A tyrosine, with its broad aromatic ring and polar tip, sits on one of the helices of this target, a tetratricopeptide repeat protein from Paracoccus fistulariae. The binder is a nanobody (VHH).

Target sequence: MQVFSETGCAHGNVISCSDEGMLIIAGLNPDGDLQRAVTLVQQGCDRDYARACTNLGYLHFTGTAVSQSPEKAASYYRRGCDGGSAAGCRNLGLMVAQGDVPQKGLPSVDELLDRACDLGDVTAC

Starting nanobody: DVQLVESGGGLVQPGGSLRLSCAASESISRFSAMAWYRQGPGEQRELVAVIFPGIPPLYADSVKGRFTISRDNAKNMVYLLMSNLRPEDTAVYYCNRVNSKPWGQGTQVTVSS

In silico complex, binder last:
């Protein structure tokens, strides 16, 4: 299995590998292995790197490289939010506000936006 | 279907700067990833930069540190600020949503010494 980056990903940096996965998915390499790309992002999220979880949420929300699933997207955004991703919190809040997923078991929209604000997203304040 | 119009290309000397613009015909979802691609003479189209919701922008290694992608959702615009341009940056530049068709006509950037 080839690692595409000679930087942090080649040296086992899970965040660098997640970023490489997103570049493959964005179509940087038409010969790129989309399954490997998703695996790299998943591995970052499995290590509780909040940015990787937010990225994985994005992939499931849009159906990019994986089947679209609002339920999976909300779950991964929640993990990103809980891990300190302001964007994860904001994106989950927007999904709930727009009815993409039921609010049951999730924080309220206000709680999610307040957390995004606390995490540095001043547009959520 | 969103129509995308690229502009801002031109002839520039090595070391110069250009700002490319991408205008969308209708609102771009704040959850959509937007990207710039380029195609040099005799080459396949390659990703240059992408701006995803919820993460910092990502860049191809060949342009890191020289190019900056940004978006203005209120104006339905995506930008590519290119600095320290090199002859190998010569290409037609296209913007698009990630994994979307069709392509616009692009904007030509020519860097010649």
């Amino acid at each position: 299995m080839q690692v595409f980056s000679e930087t942090g990903c080649a040296h086992g940096n899970v965040i660098s590998c997640s970023d490489e996965g997103m570049l493959i998915i964005a179509g940087l390499n038409p010969d790129g292995d989309l399954q490997r790309a998703v695996t790299l992002v998943q591995q970052g999220c499995d290590r509780d790197y909040a940015r990787a979880c937010t990225n994985l949420g994005y992939l499931h929300f849009t159906g990019t490289a994986v089947s679209q699933s609002p339920e999976k997207a909300a779950s991964y955004y929640r993990r990103g939010c809980d891990g300190g991703s302001a964007a994860g919190c904001r994106n989950l809040g927007l999904m709930v506000a727009q009815g993409d997923v039921p609010q049951k078991g999730l924080p309220s929209v206000d709680e999610l936006l307040d957390r995004a604000c606390d995490l540095g997203d001043v547009t959520a304040c | 279907d969103v129509q995308l119009v690229e502009s801002g290309g031109g002839l520039v000397q090595p070391g110069g700067s250009l700002r490319l613009s991408c205008a969308a015909s209708e609102s771009i979802s704040r959850f959509s990833a937007m990207a710039w691609y380029r195609q040099g003479p005799g080459e396949q189209r390659e990703l240059v930069a992408v701006i995803f919701p919820g993460i910092p922008p990502l860049y191809a290694d060949s342009v890191k540190g020289r190019f900056t992608i940004s978006r203005d959702n209120a104006k339905n615009m995506v930008y590519l600020l290119m600095s320290n341009l090199r002859p190998e940056d010569t290409a037609v530049y296209y913007c698009n949503r990630v994994n979307s068709k069709p392509w616009g006509q692009g904007t030509q950037v020519t860097v010649s010494s």

Residues are numbered sequentially along each chain, without antibody numbering conventions. All structures and binding outcomes here are computational estimates, and none has been measured. Each variant is compared with the parent sequence, meaning the best design so far. At first that is the starting nanobody, which the model cannot place confidently on the target.

## Variant 1

F52->H + N99->V puts a smaller, more polar ring in CDR2 and a hydrophobic side chain in CDR3. Neither old residue has known contacts. Binding to the target drops, per model. The variant has no reliable pose either, so the structure offers no explanation.

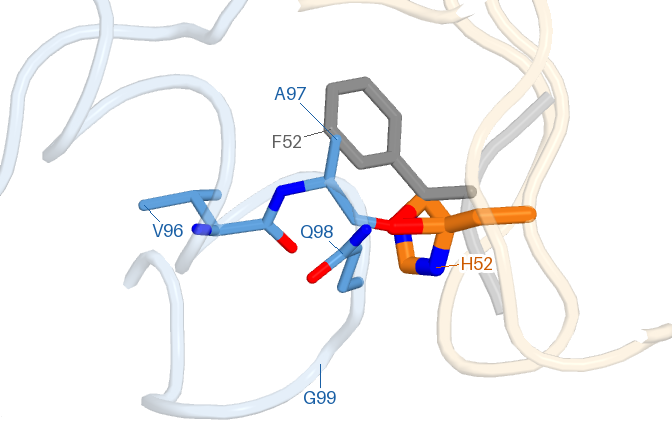
F52->H near target V96, A97 and Q98, with the old binder laid onto the new pose, the old side chain in gray, the new one in orange and target residues in blue. Each close-up shows one of several predicted models, with close polar atoms joined by dashes; the discussion ignores those that don't recur across predictions.

## Variant 2

F52->I + G54->R replaces two CDR2 residues of unknown contacts, trading a ring for a branched chain and a glycine for a long, positive side chain. The variant shows reduced predicted binding. Its placement stays uncertain, and either mutation could be responsible.

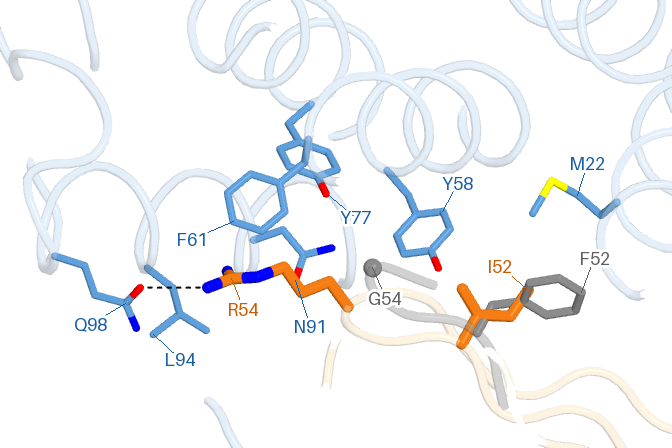
G54->R and F52->I with target M22, Y58, N91 and L94, the old binder overlaid on the new pose.

## Variant 3

F31->I + I55->P removes an aromatic ring from CDR1 and stiffens the CDR2 backbone, again at positions with no established partners. Predicted affinity goes down. No trustworthy pose emerges to show why.

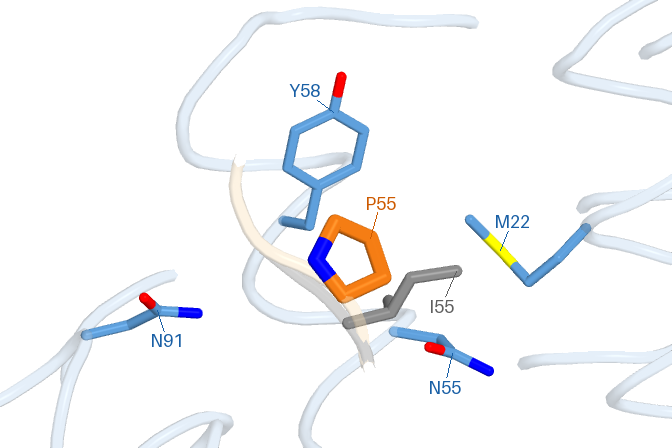
I55->P with target M22, N55, Y58 and N91, the old binder overlaid on the new pose.

## Variant 4

I55->V shortens a CDR2 side chain, whose contacts are still unknown, by one carbon. By the model's reckoning, this variant is about as good a binder as the parent sequence. V55 rests against target R51 and N55, but these contacts bring no clear advantage, and the mutation is not kept.

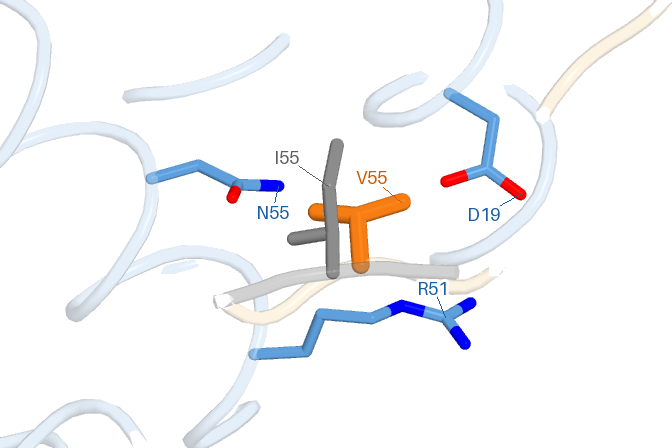
I55->V with target D19, R51 and N55.

## Variant 5

S32->G + F52->D loosens CDR1 and replaces the CDR2 ring with a short acid. Neither old residue can be assigned a partner. The result is a decline in predicted binding, with no dependable pose. Every variant so far that replaces F52 has fared worse, though always with a second mutation present.

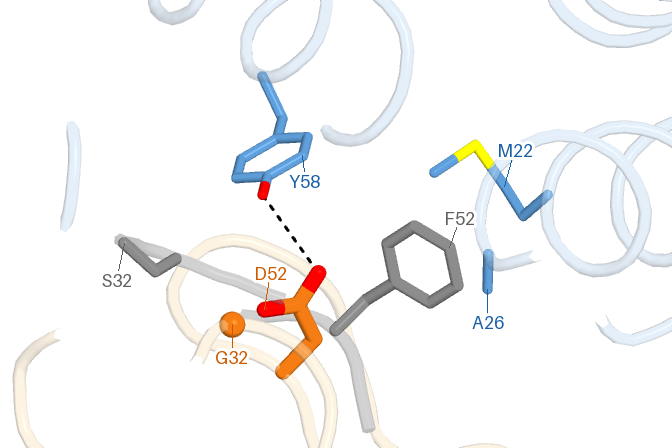
F52->D and S32->G with target M22, A26 and Y58.

## Variant 6

F31->Y + L58->D adds a hydroxyl in CDR1 and turns a CDR2 leucine into an acid, both at positions with undefined contacts. With these changes, the nanobody is expected to bind the target worse. It still lacks a convincing pose, and the effects of the two mutations cannot be separated.

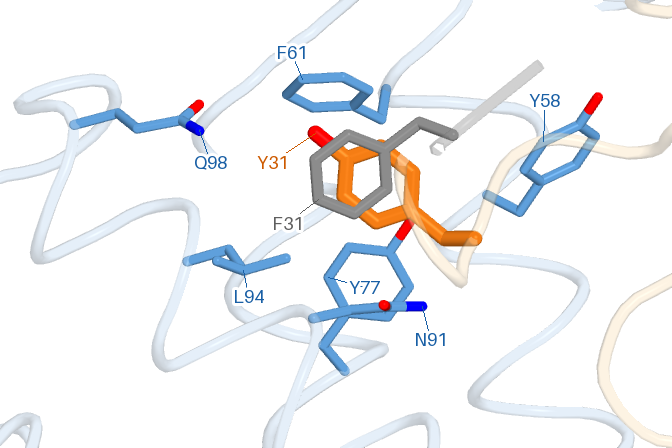
F31->Y with target Y58, F61, L94 and Q98.

## Variant 7

A33->P + N99->L places a rigid ring in CDR1 and a hydrophobic side chain in CDR3, where the old residues have no known partners. Binding to the target rises, per model.

The nanobody now has a defined pose, with P33 against target Y58 and L99 against target L28. Proline often packs well on aromatic rings, and leucine suits a nonpolar neighbor better than asparagine does. Either or both may account for the gain. This variant becomes the parent sequence.

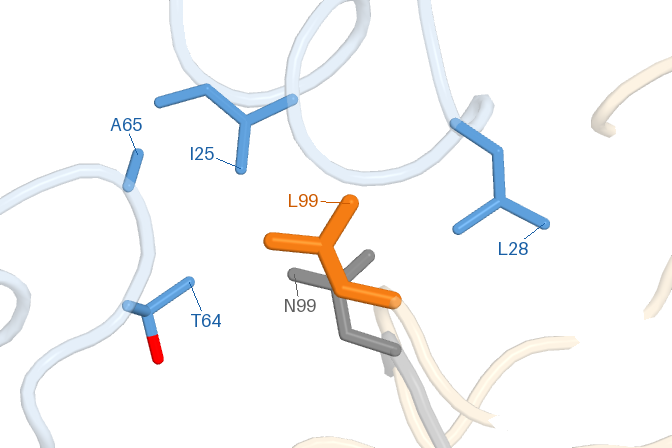
N99->L with target I25, L28, T64 and A65.

## Variant 8

F31->Y + P56->K changes CDR1 and CDR2. Binder F31 lies against target F61 and makes a backbone hydrogen bond to target Y58, while binder P56 only grazes target R51. The variant shows improved predicted binding.

Y31 keeps the old contacts and adds a hydrogen bond to target Q98, and the neighboring binder R30 now bonds to that glutamine too. K56 brings a positive charge close to target R51, which would ordinarily be unfavorable. The new hydrogen bonds are therefore the likelier source of the gain, although neither mutation is tested alone. The same tyrosine appears in variant 6, so the loss there may reflect L58->D or the different background. Both mutations are carried forward.

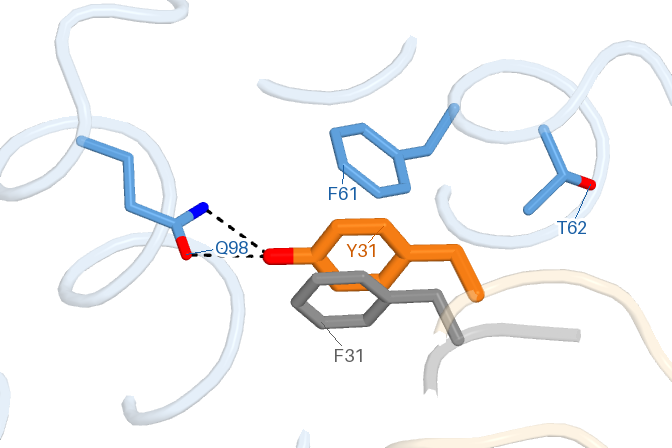
F31->Y with target F61, T62 and Q98.

## Variant 9

L58->M + L99->Y replaces two interface leucines. Binder L58 in CDR2 touches target D19, M22 and L23, and binder L99 in CDR3 nestles among target L28, P30, L34 and A65.

Predicted affinity goes down sharply, and the pose is no longer reliable. Tyrosine may be too bulky for the hollow around L99, or flexible methionine may fit its patch less well than leucine. The parent sequence keeps both leucines.

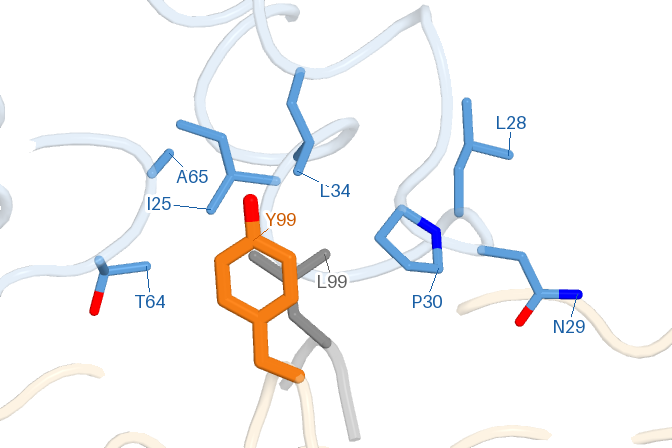
L99->Y with target L28, P30, L34 and A65.

## Variant 10

F52->L + S100->T makes two fairly conservative substitutions. Binder F52 packs against target M22 and Y58, whereas binder S100 in CDR3 just brushes target P30.

By the model's reckoning, this is a much weaker binder than the parent sequence, and it cannot be placed with confidence. Since S100 makes so little contact, the lost ring is the stronger suspect. Leucine is hydrophobic but lacks a flat face to lay against methionine and tyrosine.

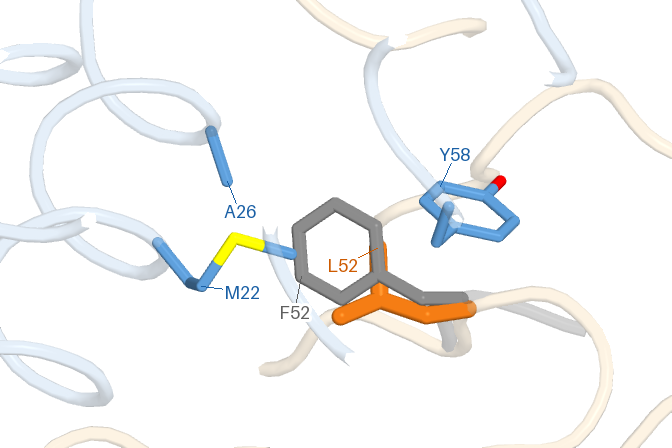
F52->L with target M22, A26 and Y58, the variant overlaid on the earlier design's pose.

## Variant 11

V50->N + F52->L alters two CDR2 residues. Binder V50 sits on target A26, beside the contact of F52 with target M22 and Y58.

What follows is a steep decline in predicted binding and the loss of a defined pose. F52->L is shared with the previous variant, which strengthens the suspicion against it. A polar amide on the methyl group of target A26 could add a penalty of its own.

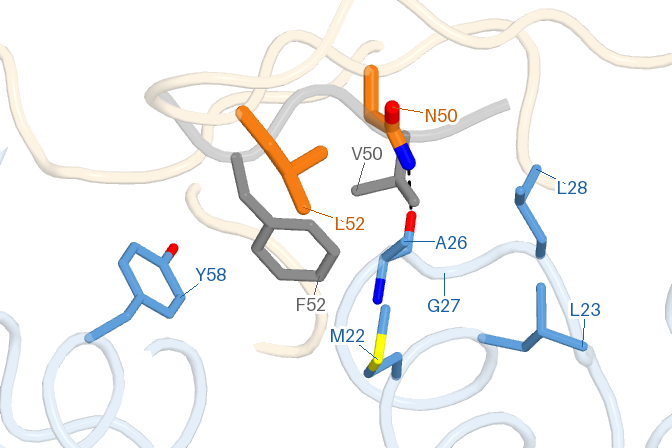
F52->L and V50->N with target M22, L23, A26 and Y58.

## Variant 12

P53->G exchanges the most constrained residue for the most flexible, at a CDR2 position where the proline leans on target Y58. With this mutation, the nanobody is expected to bind the target far better.

G53 hardly reaches the tyrosine, so extra contact at this position is not the explanation. More likely, glycine gives the loop the room or backbone freedom to settle, with binder G54 making backbone hydrogen bonds to target R90 and N91 and binder I55 lying on target Y58. As the only change, P53->G earns the credit, and it joins the parent sequence.

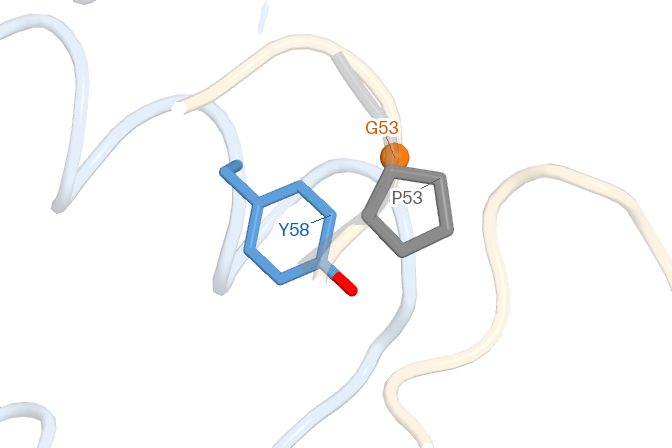
P53->G beside target Y58.

## Variant 13

G53->I + G54->N gives side chains to both of these CDR2 glycines. G53 makes only glancing contact with target Y58, and the G54 backbone bonds to target R90 and N91. Binding to the target drops steeply, per model.

The new contacts look reasonable. I53 packs against target Y58, N54 hydrogen bonds to target R90 and N91 and leans on the arginine, and binder L99 gains contact with target P30. However, binder R30 loses its bond to target Q98. Side chains here may distort the turn and shift the nanobody, consistent with glycine outperforming proline at position 53. The glycines stay.

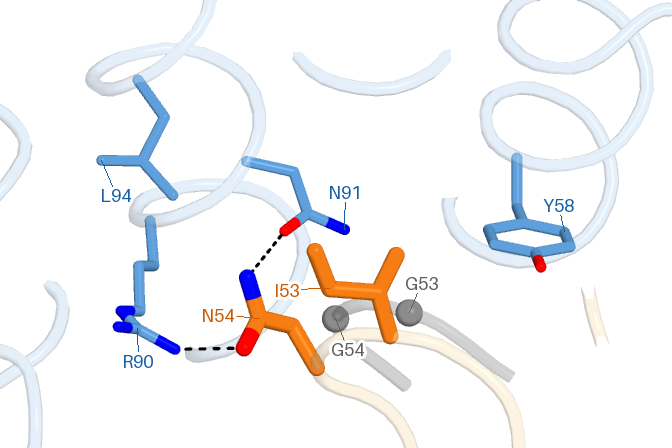
G54->N and G53->I with target Y58, R90, N91 and L94.

## Variant 14

I55->V + V98->I removes a carbon in CDR2 and adds one in CDR3. Binder I55 rests on target Y58, and binder V98 on target I25 and A26. The variant shows greatly reduced predicted binding.

V55 still touches the tyrosine, but I98 contacts only A26, and binder R30 and Y31 both lose their hydrogen bonds to target Q98. The larger residue at 98 may nudge the whole nanobody out of position. I55->V is neutral in variant 4, but that parent sequence has no settled pose, so it cannot be cleared here. Neither mutation is kept.

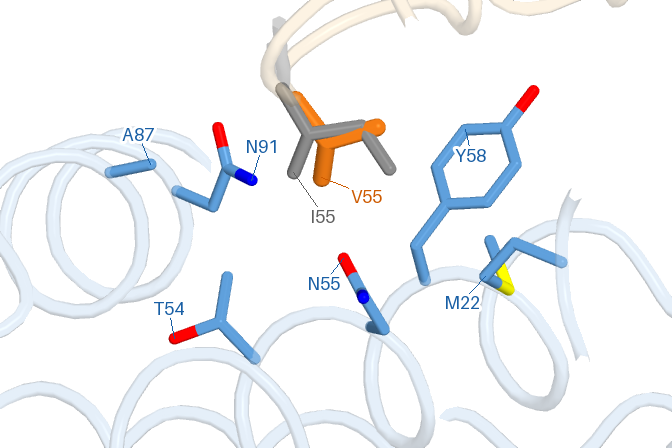
I55->V with target T54, N55, Y58 and N91.

## Variant 15

Y31->F + G53->P restores two starting residues. Binder Y31 packs on target F61 and hydrogen bonds to target Q98 and, through its backbone, to target Y58, which G53 scarcely touches. Predicted affinity goes down by a wide margin.

F31 retains the contacts with target Y58 and F61, but neither it nor R30 bonds to target Q98. P53 presses on target Y58 again and binder Y37 gains packing on target A26, while binder I55 leaves the tyrosine and L99 leaves target L28. Given variant 12, the proline probably explains much of the loss, and the missing hydroxyl may add to it. The parent sequence is unchanged.

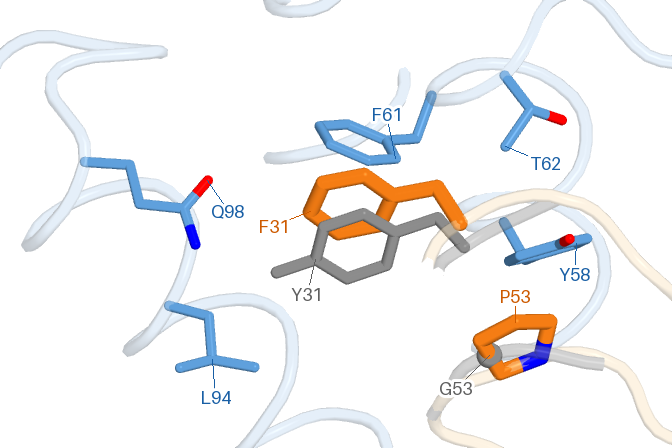
Y31->F and G53->P with target Y58, F61 and Q98.

## Variant 16

F52->E puts an acid in place of the CDR2 ring that lies against target M22 and Y58. By the model's reckoning, the variant is a far weaker binder than the parent sequence, and no credible pose remains. This single mutation ties the loss to position 52. Glutamate probably gives up the aromatic packing while forcing a charge onto a largely nonpolar surface.

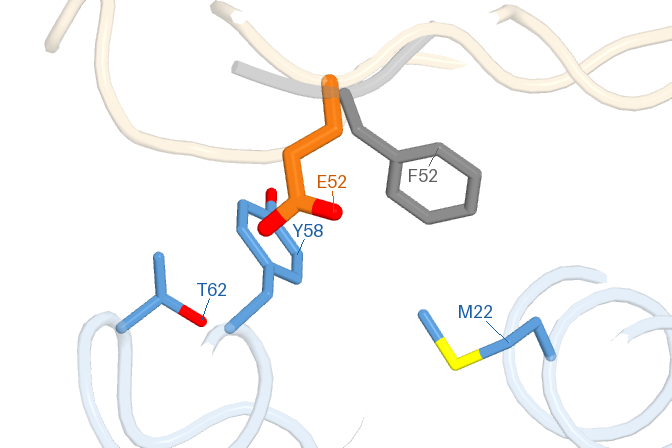
F52->E with target M22, Y58 and T62, the variant overlaid on the earlier design's pose.

## What the target wants

The best design is variant 12, which carries F31->Y + A33->P + P53->G + P56->K + N99->L. It has a confidently modelled interface and is predicted to bind far better than the starting nanobody.

Final sequence: DVQLVESGGGLVQPGGSLRLSCAASESISRYSPMAWYRQGPGEQRELVAVIFGGIKPLYADSVKGRFTISRDNAKNMVYLLMSNLRPEDTAVYYCNRVLSKPWGQGTQVTVSS

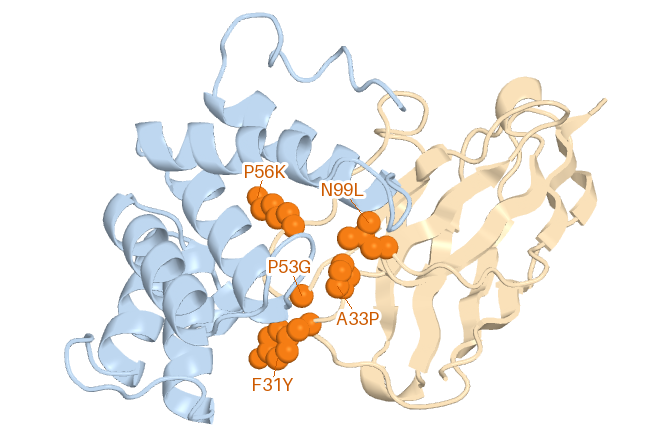
The final complex, with the target in pale blue, the binder in pale orange and the side chains that differ from the start as orange spheres.

The predictions favor surrounding target Y58 with nonpolar side chains, here binder P33, F52 and I55. Phenylalanine at 52 also covers target M22, and every variant that replaces it fares worse. Next to it, they favor glycines at 53 and 54, with the G54 backbone bonding to target R90 and N91. At binder position 31, tyrosine can both pack on target F61 and share target Q98 with binder R30. K56 is retained without evidence that it helps.

Medium-sized aliphatic residues cover the neighboring surface: binder V50 and V98 on target A26, binder L58 on target M22 and L23, and binder L99 on target L28, L34 and A65. The framework contributes too, in positions left untested, with binder Y37, L47 and D61 hydrogen bonding to target A26, Q2 and E6, respectively.

The clearest things to avoid, according to the predictions, are an acid at binder position 52 and proline at 53. Paired mutations also caution against other replacements of F52, side chains at 53 and 54, polar residues at 50 and 58, and extra bulk at 98 and 99.